The target is a molybdopterin oxidoreductase from Frankia, possibly a single domain of it.

Target sequence: MFTTARFLQGIVAFEGRGLATPFSLGPTFTYVVPDGTTAQPLYFRGGNSTDELICAILQRDSRPMRYFPIGARASVHIPLRVIEDLPPATRVDLYLAAPEGLTGTLVLDVGIVEL

Starting nanobody, numbered sequentially along the chain: DVQLVESGGGLVQPGGSLRLSCAASGRTYSLNFMGWFRQAPGKEREFVVAIFRNGSIVDAVSLEGRFTISRDNAKNTVYLQINSLRPEDTAVYYCASSRNGVIALGGPNLDDYYWGQGTLVTVSS

This is the structural model for those sequences.
């Protein structure tokens, strides 16, 4: 039995729209679980170039699944052991919440395994 | 619809300067980002420089400060001043607006942007 790794990863420049107003990071950070597979998020890694708190949000089928706050000028790596299996056709998206008008760089690396 | 119209391209000698313009219109112009990419013959489209609605600028480090972007929000227009032009700057220059307000710094996914039709800049003696 072989497993397949998938990644939602990139380095993006952003302008925040408010911590209460998260926005999608777009198609590069979208994943749909293929038919005949089960997906498991394995880790979240994020970096924040700014002097403010920002929050990456992992969404499942258009609802927040996990919040990942990233402190000022910090990075985090969060193992996502056995949080849940994602069945076929599940849509996963990355969103960002950041203070309105804040500009900076976000580093993202989310690992997913397909079983 | 979002429409992006570039102008100002042309033939110029090495060491010269050009000013490109990009006028934006349409219902989605309220996006926070406008910027420029370029594509040389046989190469992939690459990020040049962008400006957010609040005036913050993101540029490609490899361009050595020769490219300056400015924005006129009253006209919904961005400008690209290119100085000290070199033959390797020869490319089609595309105006772009991010569909989601972010800019991929490590190589753009073309589907993340609205694009103009491009304006050709040719630098030769």
């Amino acid at each position: 039995m072989f497993t397949t790794a998938r990644f939602l990863q990139g380095i993006v420049a952003f302008e925040g729209r408010g911590l209460a107003t998260p926005f999608s990071l777009g198609p590069t950070f979208t994943y749909v679980v293929p038919d005949g597979t089960t997906a498991q998020p394995l880790y979240f890694r994020g970096g924040n170039s700014t002097d403010e708190l920002i929050c990456a949000i992992l969404q499942r089928d258009s609802r927040p699944m996990r919040y990942f706050p990233i402190g000022a000028r910090a990075s985090v790596h969060i193992p996502l052991r056995v949080i849940e299996d994602l069945p076929p056709a599940t849509r996963v998206d990355l969103y960002l919440a950041a203070p309105e008008g804040l500009t900076g760089t976000l580093v993202l690396d989310v690992g997913i395994v397909e079983l | 619809d979002v429409q992006l119209v570039e102008s100002g391209g042309g033939l110029v000698q090495p060491g010269g300067s050009l000013r490109l313009s990009c006028a934006a219109s349409g219902r989605t112009y309220s996006l926070n980002f406008m910027g420029w990419f370029r594509q040389a013959p046989g190469k992939e489209r690459e990020f040049v420089v962008a400006i957010f609605r609040n005036g913050s600028i993101v540029d490609a480090v490899s361009l050595e400060g020769r490219f300056t972007i400015s924005r006129d929000n009253a006209k919904n227009t961005v400008y690209l001043q290119i100085n000290s032009l070199r033959p390797e700057d020869t490319a089609v220059y595309y105006c772009a607006s991010s569909r989601n307000g972010v800019i991929a710094l490590g190589g753009p996914n073309l589907d993340d942007y609205y694009w103009g039709q491009g304006t050709l800049v040719t630098v030769s003696s």

Every structure and binding effect described here was predicted by computation, and none was measured.

The first design combined S56L+N100D+G101S, and predicted binding was far weaker. In the starting nanobody, S56 in CDR2 hydrogen-bonded to target T103. In CDR3, N100 bonded through its backbone to target R17 and lay against L25 and G26, while G101 only grazed the surface. The variant could not be placed reliably, so no single mutation could be blamed. The starting sequence remained the incumbent, the best design so far.

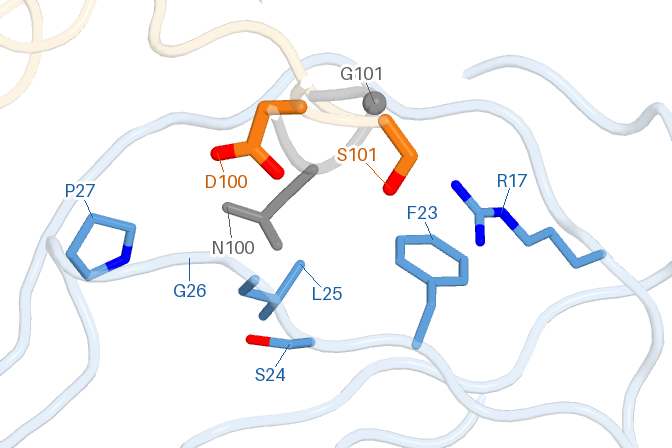
G101S and N100D near target R17 and F23 to P27, with old side chains in gray, new ones in orange and target residues in blue. The close-ups each come from a single predicted structure, whose polar contacts are dashed; the description keeps to bonds found in a majority of the models.

F52Y, in CDR2, was disfavored by the calculation. The phenylalanine had rested against target A13, F14, E15 and T103. Tyrosine added a hydrogen bond to the F14 backbone but left A13, and binder N54 and S56 lost their hydrogen bonds to the target. Accommodating the hydroxyl may have disturbed the loop enough to outweigh new contacts made by binder Y29 and F33.

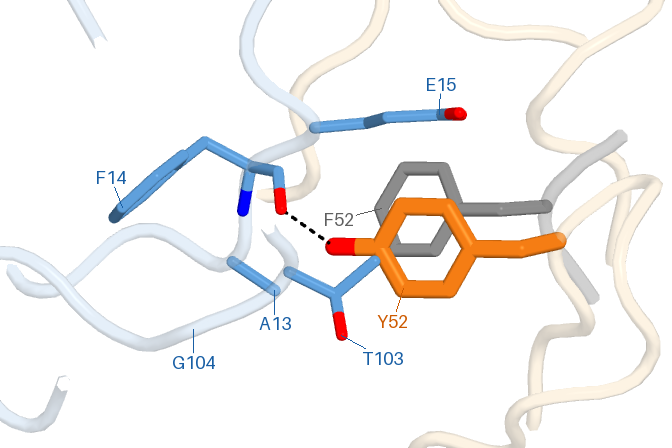
F52Y beside target A13, F14, E15 and T103.

With N32A, predicted binding was essentially unchanged. This CDR1 position only brushed target E15 and R17, whether it held asparagine or alanine. The amide apparently contributed little, and the incumbent stayed.

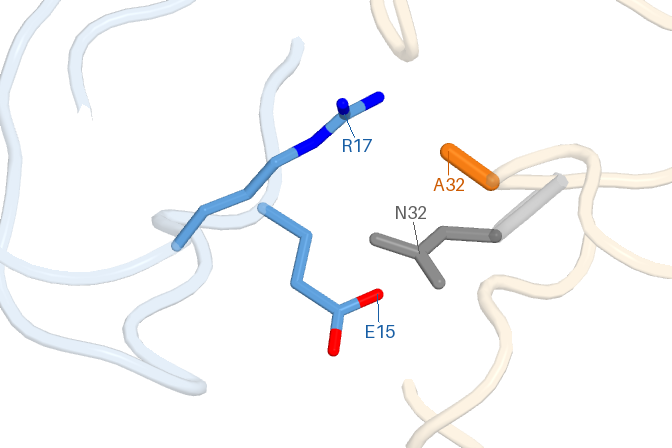
N32A with target E15 and R17.

R53T+L105R+N109D made predicted binding much weaker. Binder R53 had been marginal, but N109 had hydrogen-bonded to target T28, and L105 had paired its backbone with target I11 while its side chain covered I11 and A13. Arginine is a poor chemical match for that nonpolar patch. It is only a suspect, however, since the mutations came together and gave no trustworthy pose.

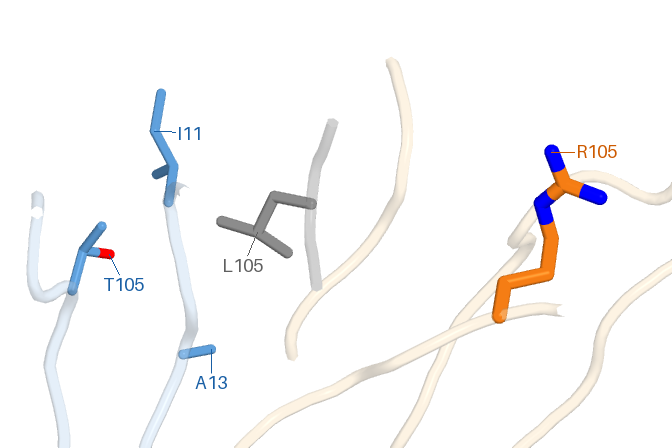
L105R, laid onto the earlier design's pose, by target I11, A13 and T105.

For N54S+A104I+L105I, predicted binding was stronger. In CDR2, S54 hydrogen-bonded to target E15, replacing the asparagine's packing there and its bond to the backbone of target G101. In CDR3, A104 had hardly reached the surface, whereas I104 settled against target V12, T28 and F29. I105 kept the backbone bond and packing with target I11 but gave up A13.

Filling a largely hydrophobic space at 104 and offering the glutamate a hydroxyl were both plausible gains, although neither was tested alone. All three mutations were carried forward in the new incumbent.

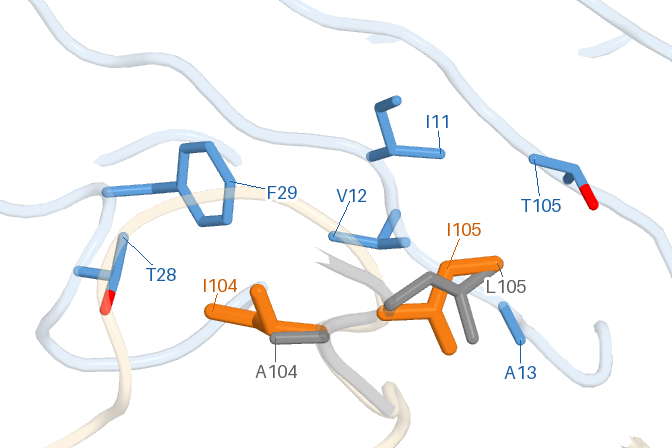
A104I and L105I among target I11, V12, A13, T28 and F29.

F52P+S56K+G107Y left predicted binding about level with the incumbent. Proline gave up most of the ring's contact with target F14 and E15, lysine lost the hydrogen bond that S56 now made to E15, and position 107 found no lasting partner. Binder F33 moved against target A13 and F14, perhaps compensating for the missing ring. The mutations were not kept.

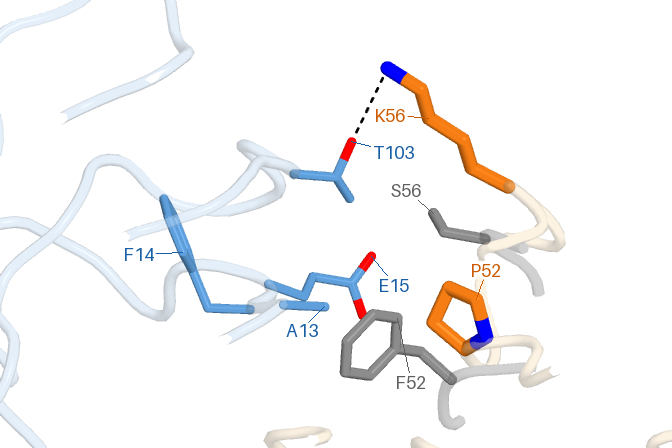
F52P and S56K near target A13, F14, E15 and T103.

The calculation strongly disfavored V102I. This CDR3 valine sat among target V12, F14, F23 and L25, and isoleucine retained that arrangement except for F14. A longer branched side chain may have fitted awkwardly, but the contacts alone did not explain so large a penalty for one extra methylene.

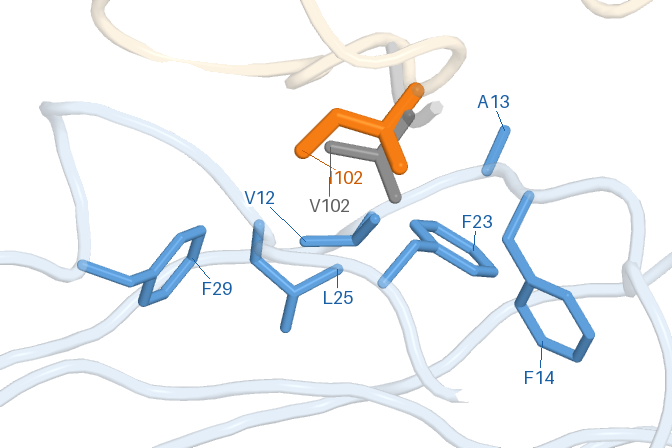
V102I among target V12, F14, F23 and L25.

Next came N32Q+I103E+N109G, with far weaker predicted binding and no dependable model of the complex. Binder N32 and N109 had been only lightly engaged in the incumbent, while I103 made a backbone-to-backbone hydrogen bond with target A13. A charge at that central CDR3 position was the likeliest problem, though this design did not isolate it.

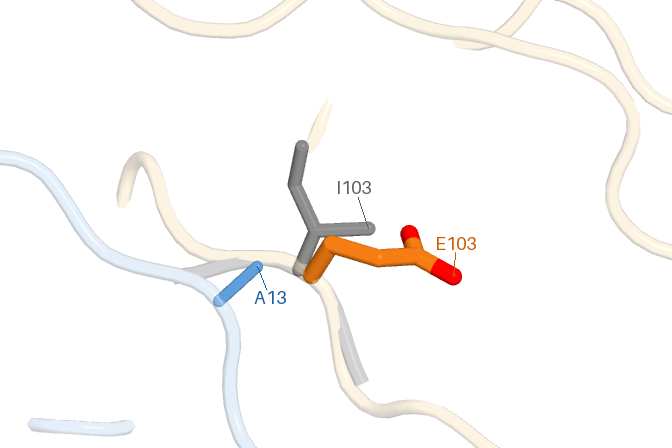
I103E next to target A13.

The calculation showed no real preference between F52H+S54K+L110M and the incumbent. H52 hydrogen-bonded to target E15 and K54 formed a salt bridge with it, both sensible partners for a carboxylate, while M110 made no steady contact. Binder F33 again met target A13 and F14, and Y29 reached R17, but position 52 lost F14 and binder V102 lost L25. The gains and losses seemed to cancel, and the incumbent stood.

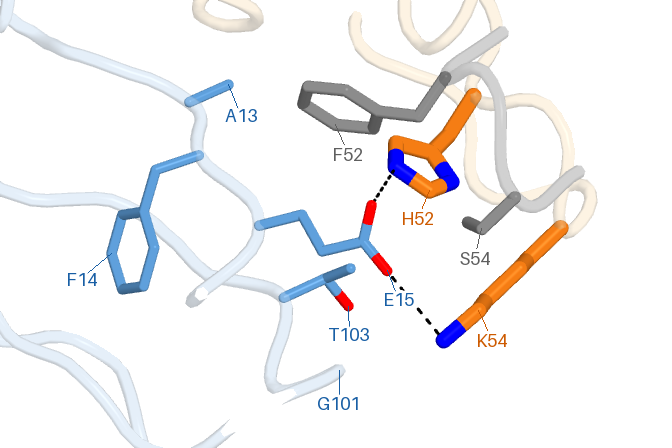
F52H and S54K around target A13, F14 and E15.

F52N+V58L+D112N gave weaker predicted binding. Binder N112 exchanged packing against target P27 for contact with G26 and hydrogen bonds to L25 and T28. N52 bonded to target E15, but S54 stopped doing so. Meanwhile the ring's cover of target F14 disappeared, L58 drew away from A13, and binder V102 lost L25. The new polar contacts apparently did not repay the lost packing.

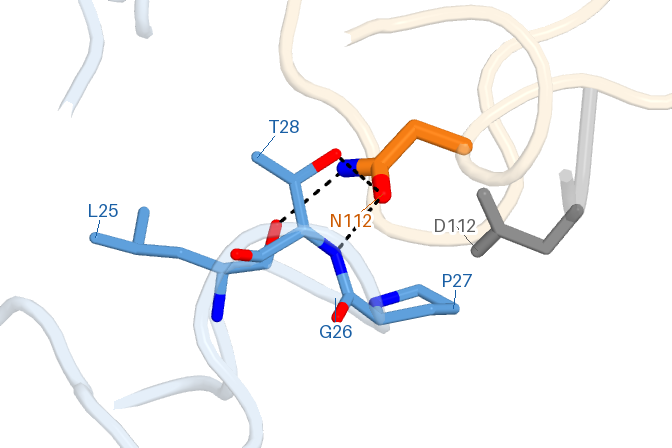
D112N alongside target L25, G26, P27 and T28.

I103V was disfavored by the calculation. Valine preserved the backbone bond to target A13 and even packed against that residue, so the contacts offered no clear explanation. Isoleucine's extra carbon may have helped support the shape of CDR3.

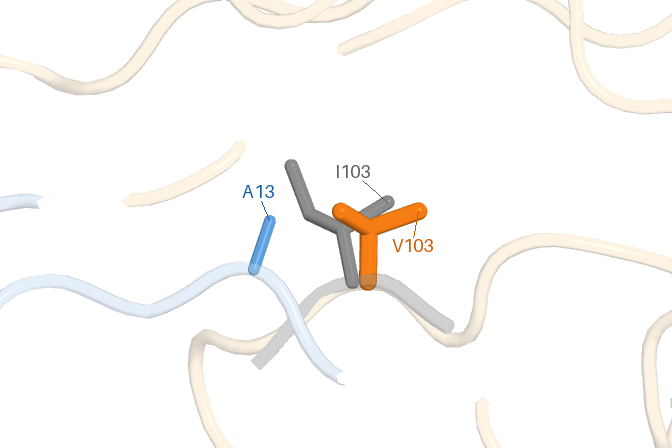
I103V with target A13.

With G101M, predicted binding was much stronger. The CDR3 glycine had hovered near target A13 to E15, F23 and S24 with no side chain to offer. Methionine reached R17 and F23, where its flexible, nonpolar chain could lie along the arginine's aliphatic stem and the aromatic ring. Elsewhere, binder P108 gained target Q9 and D112 lost P27. Filling the vacant space probably drove the improvement, and this design became the incumbent.

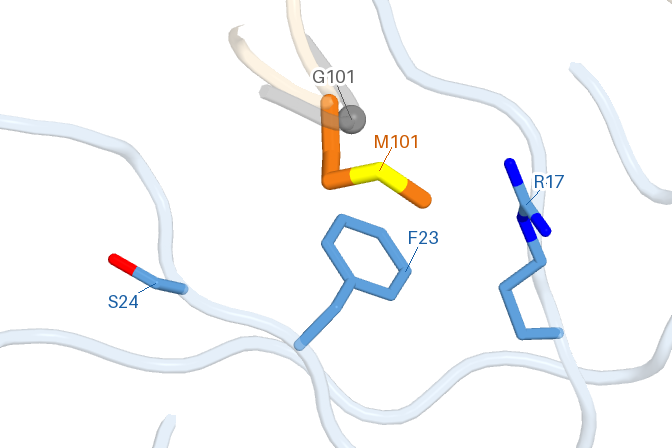
G101M beside target R17, F23 and S24.

I103F+I104H+G107S was heavily disfavored in the calculation. F103 kept the backbone bond to target A13, and H104 still met T28 and F29 while adding V12. Position 107 lost its faint contact with target G10, and binder P108 left Q9. These modest changes did not account for the drop, although a bulky ring at 103 or a more polar one at 104 could have fitted poorly.

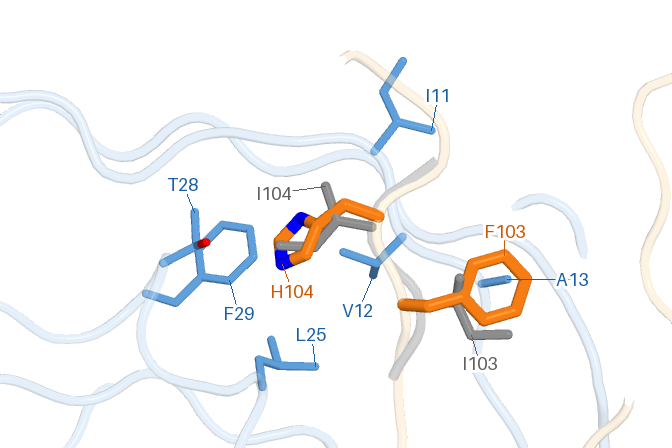
I103F and I104H near target V12, A13, T28 and F29.

V102N produced stronger predicted binding. Asparagine stayed against target V12, F14 and L25, relinquished F23, and hydrogen-bonded to the L25 backbone. Binder F52 and I105 also regained target A13, and S56 met target T103. The site looked hydrophobic, but it included a backbone partner that neither valine nor isoleucine could satisfy with its side chain. A compact amide seemed to suit both features, and N102 joined the incumbent.

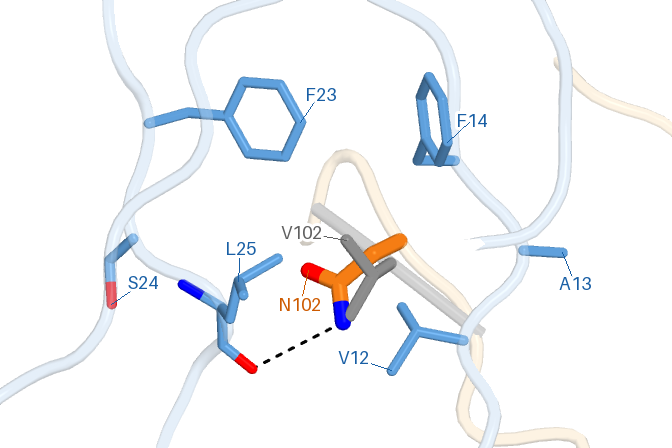
V102N among target V12, F14, F23 and L25.

Predicted binding became far weaker with M101P. In the current incumbent, M101 touched target E15, R17 and F23 and also made a backbone-to-backbone hydrogen bond with E15. Proline kept R17 and F23 but lost E15 entirely, and binder L110 came away from target T28. Proline has no backbone NH to donate and restricts the loop's geometry, either of which could explain the damage.

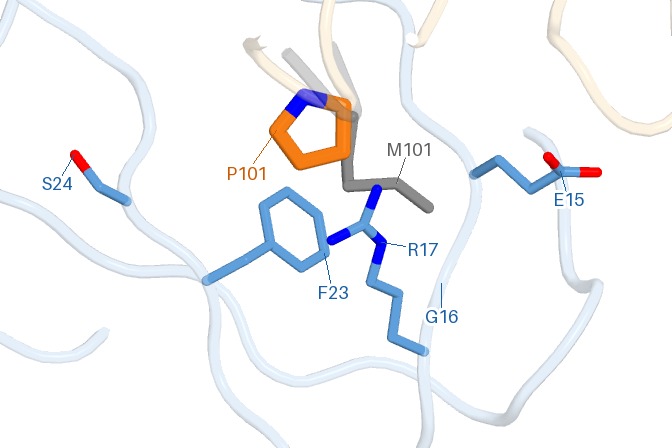
M101P near target E15, R17 and F23.

The calculation disfavored S54Y+N102W+L110E. Y54 leaned against target E15 without the serine's hydrogen bond. W102 left V12 and F14 for target F23, L25, G26 and P27, bonding to the backbone of S24 instead of L25, as though too large for the asparagine's niche. E110 touched target P27 and hydrogen-bonded to T28, but binder I104 lost its packing there and D111 lost its backbone-mediated bonds to T28. The cost could not be divided among the three mutations.

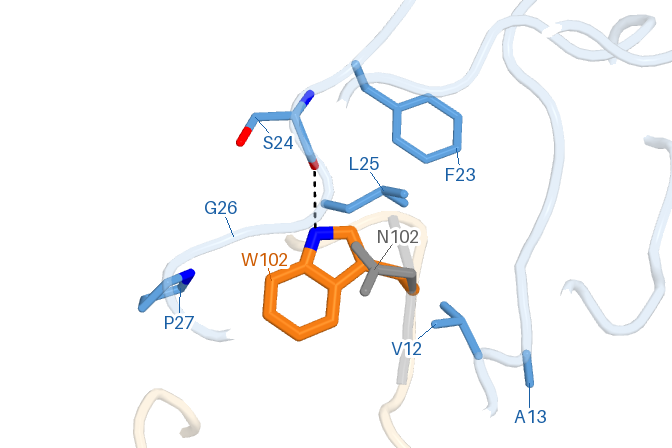
N102W with target V12 and F23 to P27.

For I103D, predicted binding was much weaker, and the binder had no credible placement. Isoleucine had supplied the backbone bond to target A13. Aspartate could in principle do the same, but it is costly to shield from water and is a poor former of extended strands. This single mutation reinforced the earlier suspicion about glutamate at the same position.

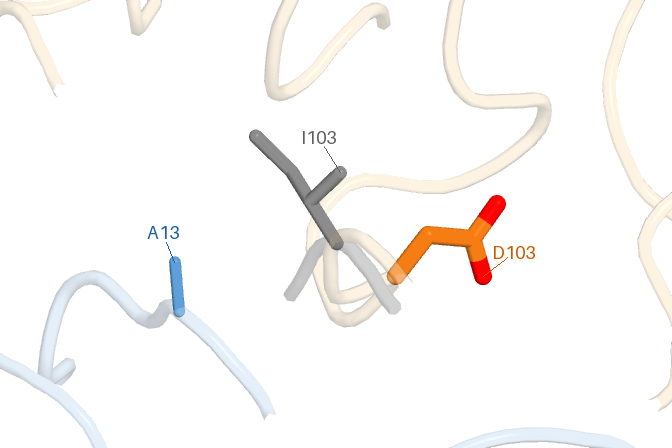
I103D, laid onto the earlier design's pose, beside target A13.

L110S gave weaker predicted binding. The CDR3 leucine had come to rest against target T28 and hydrogen-bond to it through its backbone, whereas serine scarcely reached it. Binder N109 picked up T28, but F52 lost target A13, S56 lost target T103, and N102 lost F14. Those scattered losses suggested that leucine helped seat the whole binder.

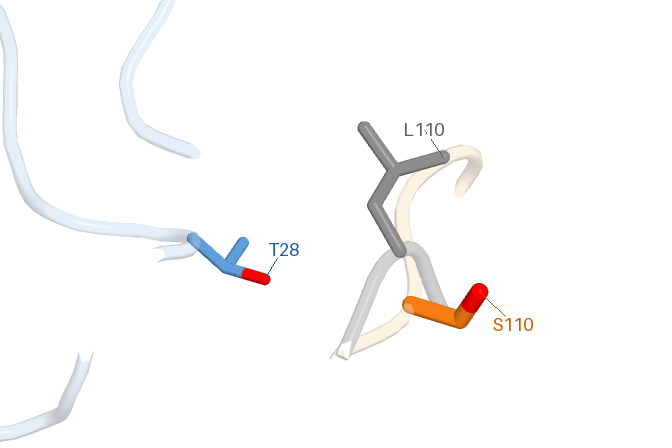
L110S by target T28, with the old binder laid onto the new pose.

The best design overall carried N54S+G101M+V102N+A104I+L105I. Its predicted binding was far stronger than that of the starting nanobody, and its interface was modelled with confidence.

Final sequence: DVQLVESGGGLVQPGGSLRLSCAASGRTYSLNFMGWFRQAPGKEREFVVAIFRSGSIVDAVSLEGRFTISRDNAKNTVYLQINSLRPEDTAVYYCASSRNMNIIIGGPNLDDYYWGQGTLVTVSS

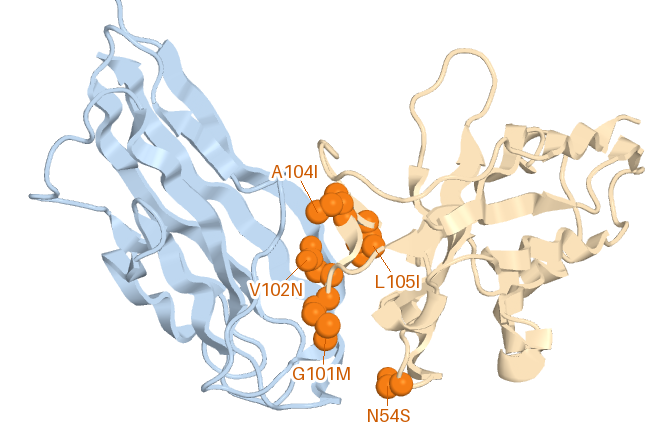
The whole final complex, with the target in pale blue, the binder in pale orange and the side chains that differ from the start as orange spheres.

On this target, the predictions favored a CDR3 running along the strand from I11 to E15, held by backbone hydrogen bonds from binder 101 to E15, 103 to A13, and 105 and 106 to I11. Around that scaffold, they favored a long, flexible nonpolar side chain at 101 for target R17 and F23, and a compact amide at 102 for the L25 backbone. Isoleucine was preferred at 103. It also served at 104, against target T28 and F29, and at 105, against I11 and A13, although those two arrived together. Binder L110 and D111 held the target's P27 and T28 loop.

CDR2 played a supporting part, with F52 and V58 covering target A13 and a small hydrogen-bond donor at 54 facing E15. Position 52 tolerated some replacements in combination, but none came out ahead. The calculations argued against proline at 101, isoleucine and perhaps tryptophan at 102, an acidic or shortened side chain at 103, serine at 110 and tyrosine at 52. New hydrogen bonds were favored when the surrounding packing and backbone pairing largely survived, and were no guarantee of improvement by themselves.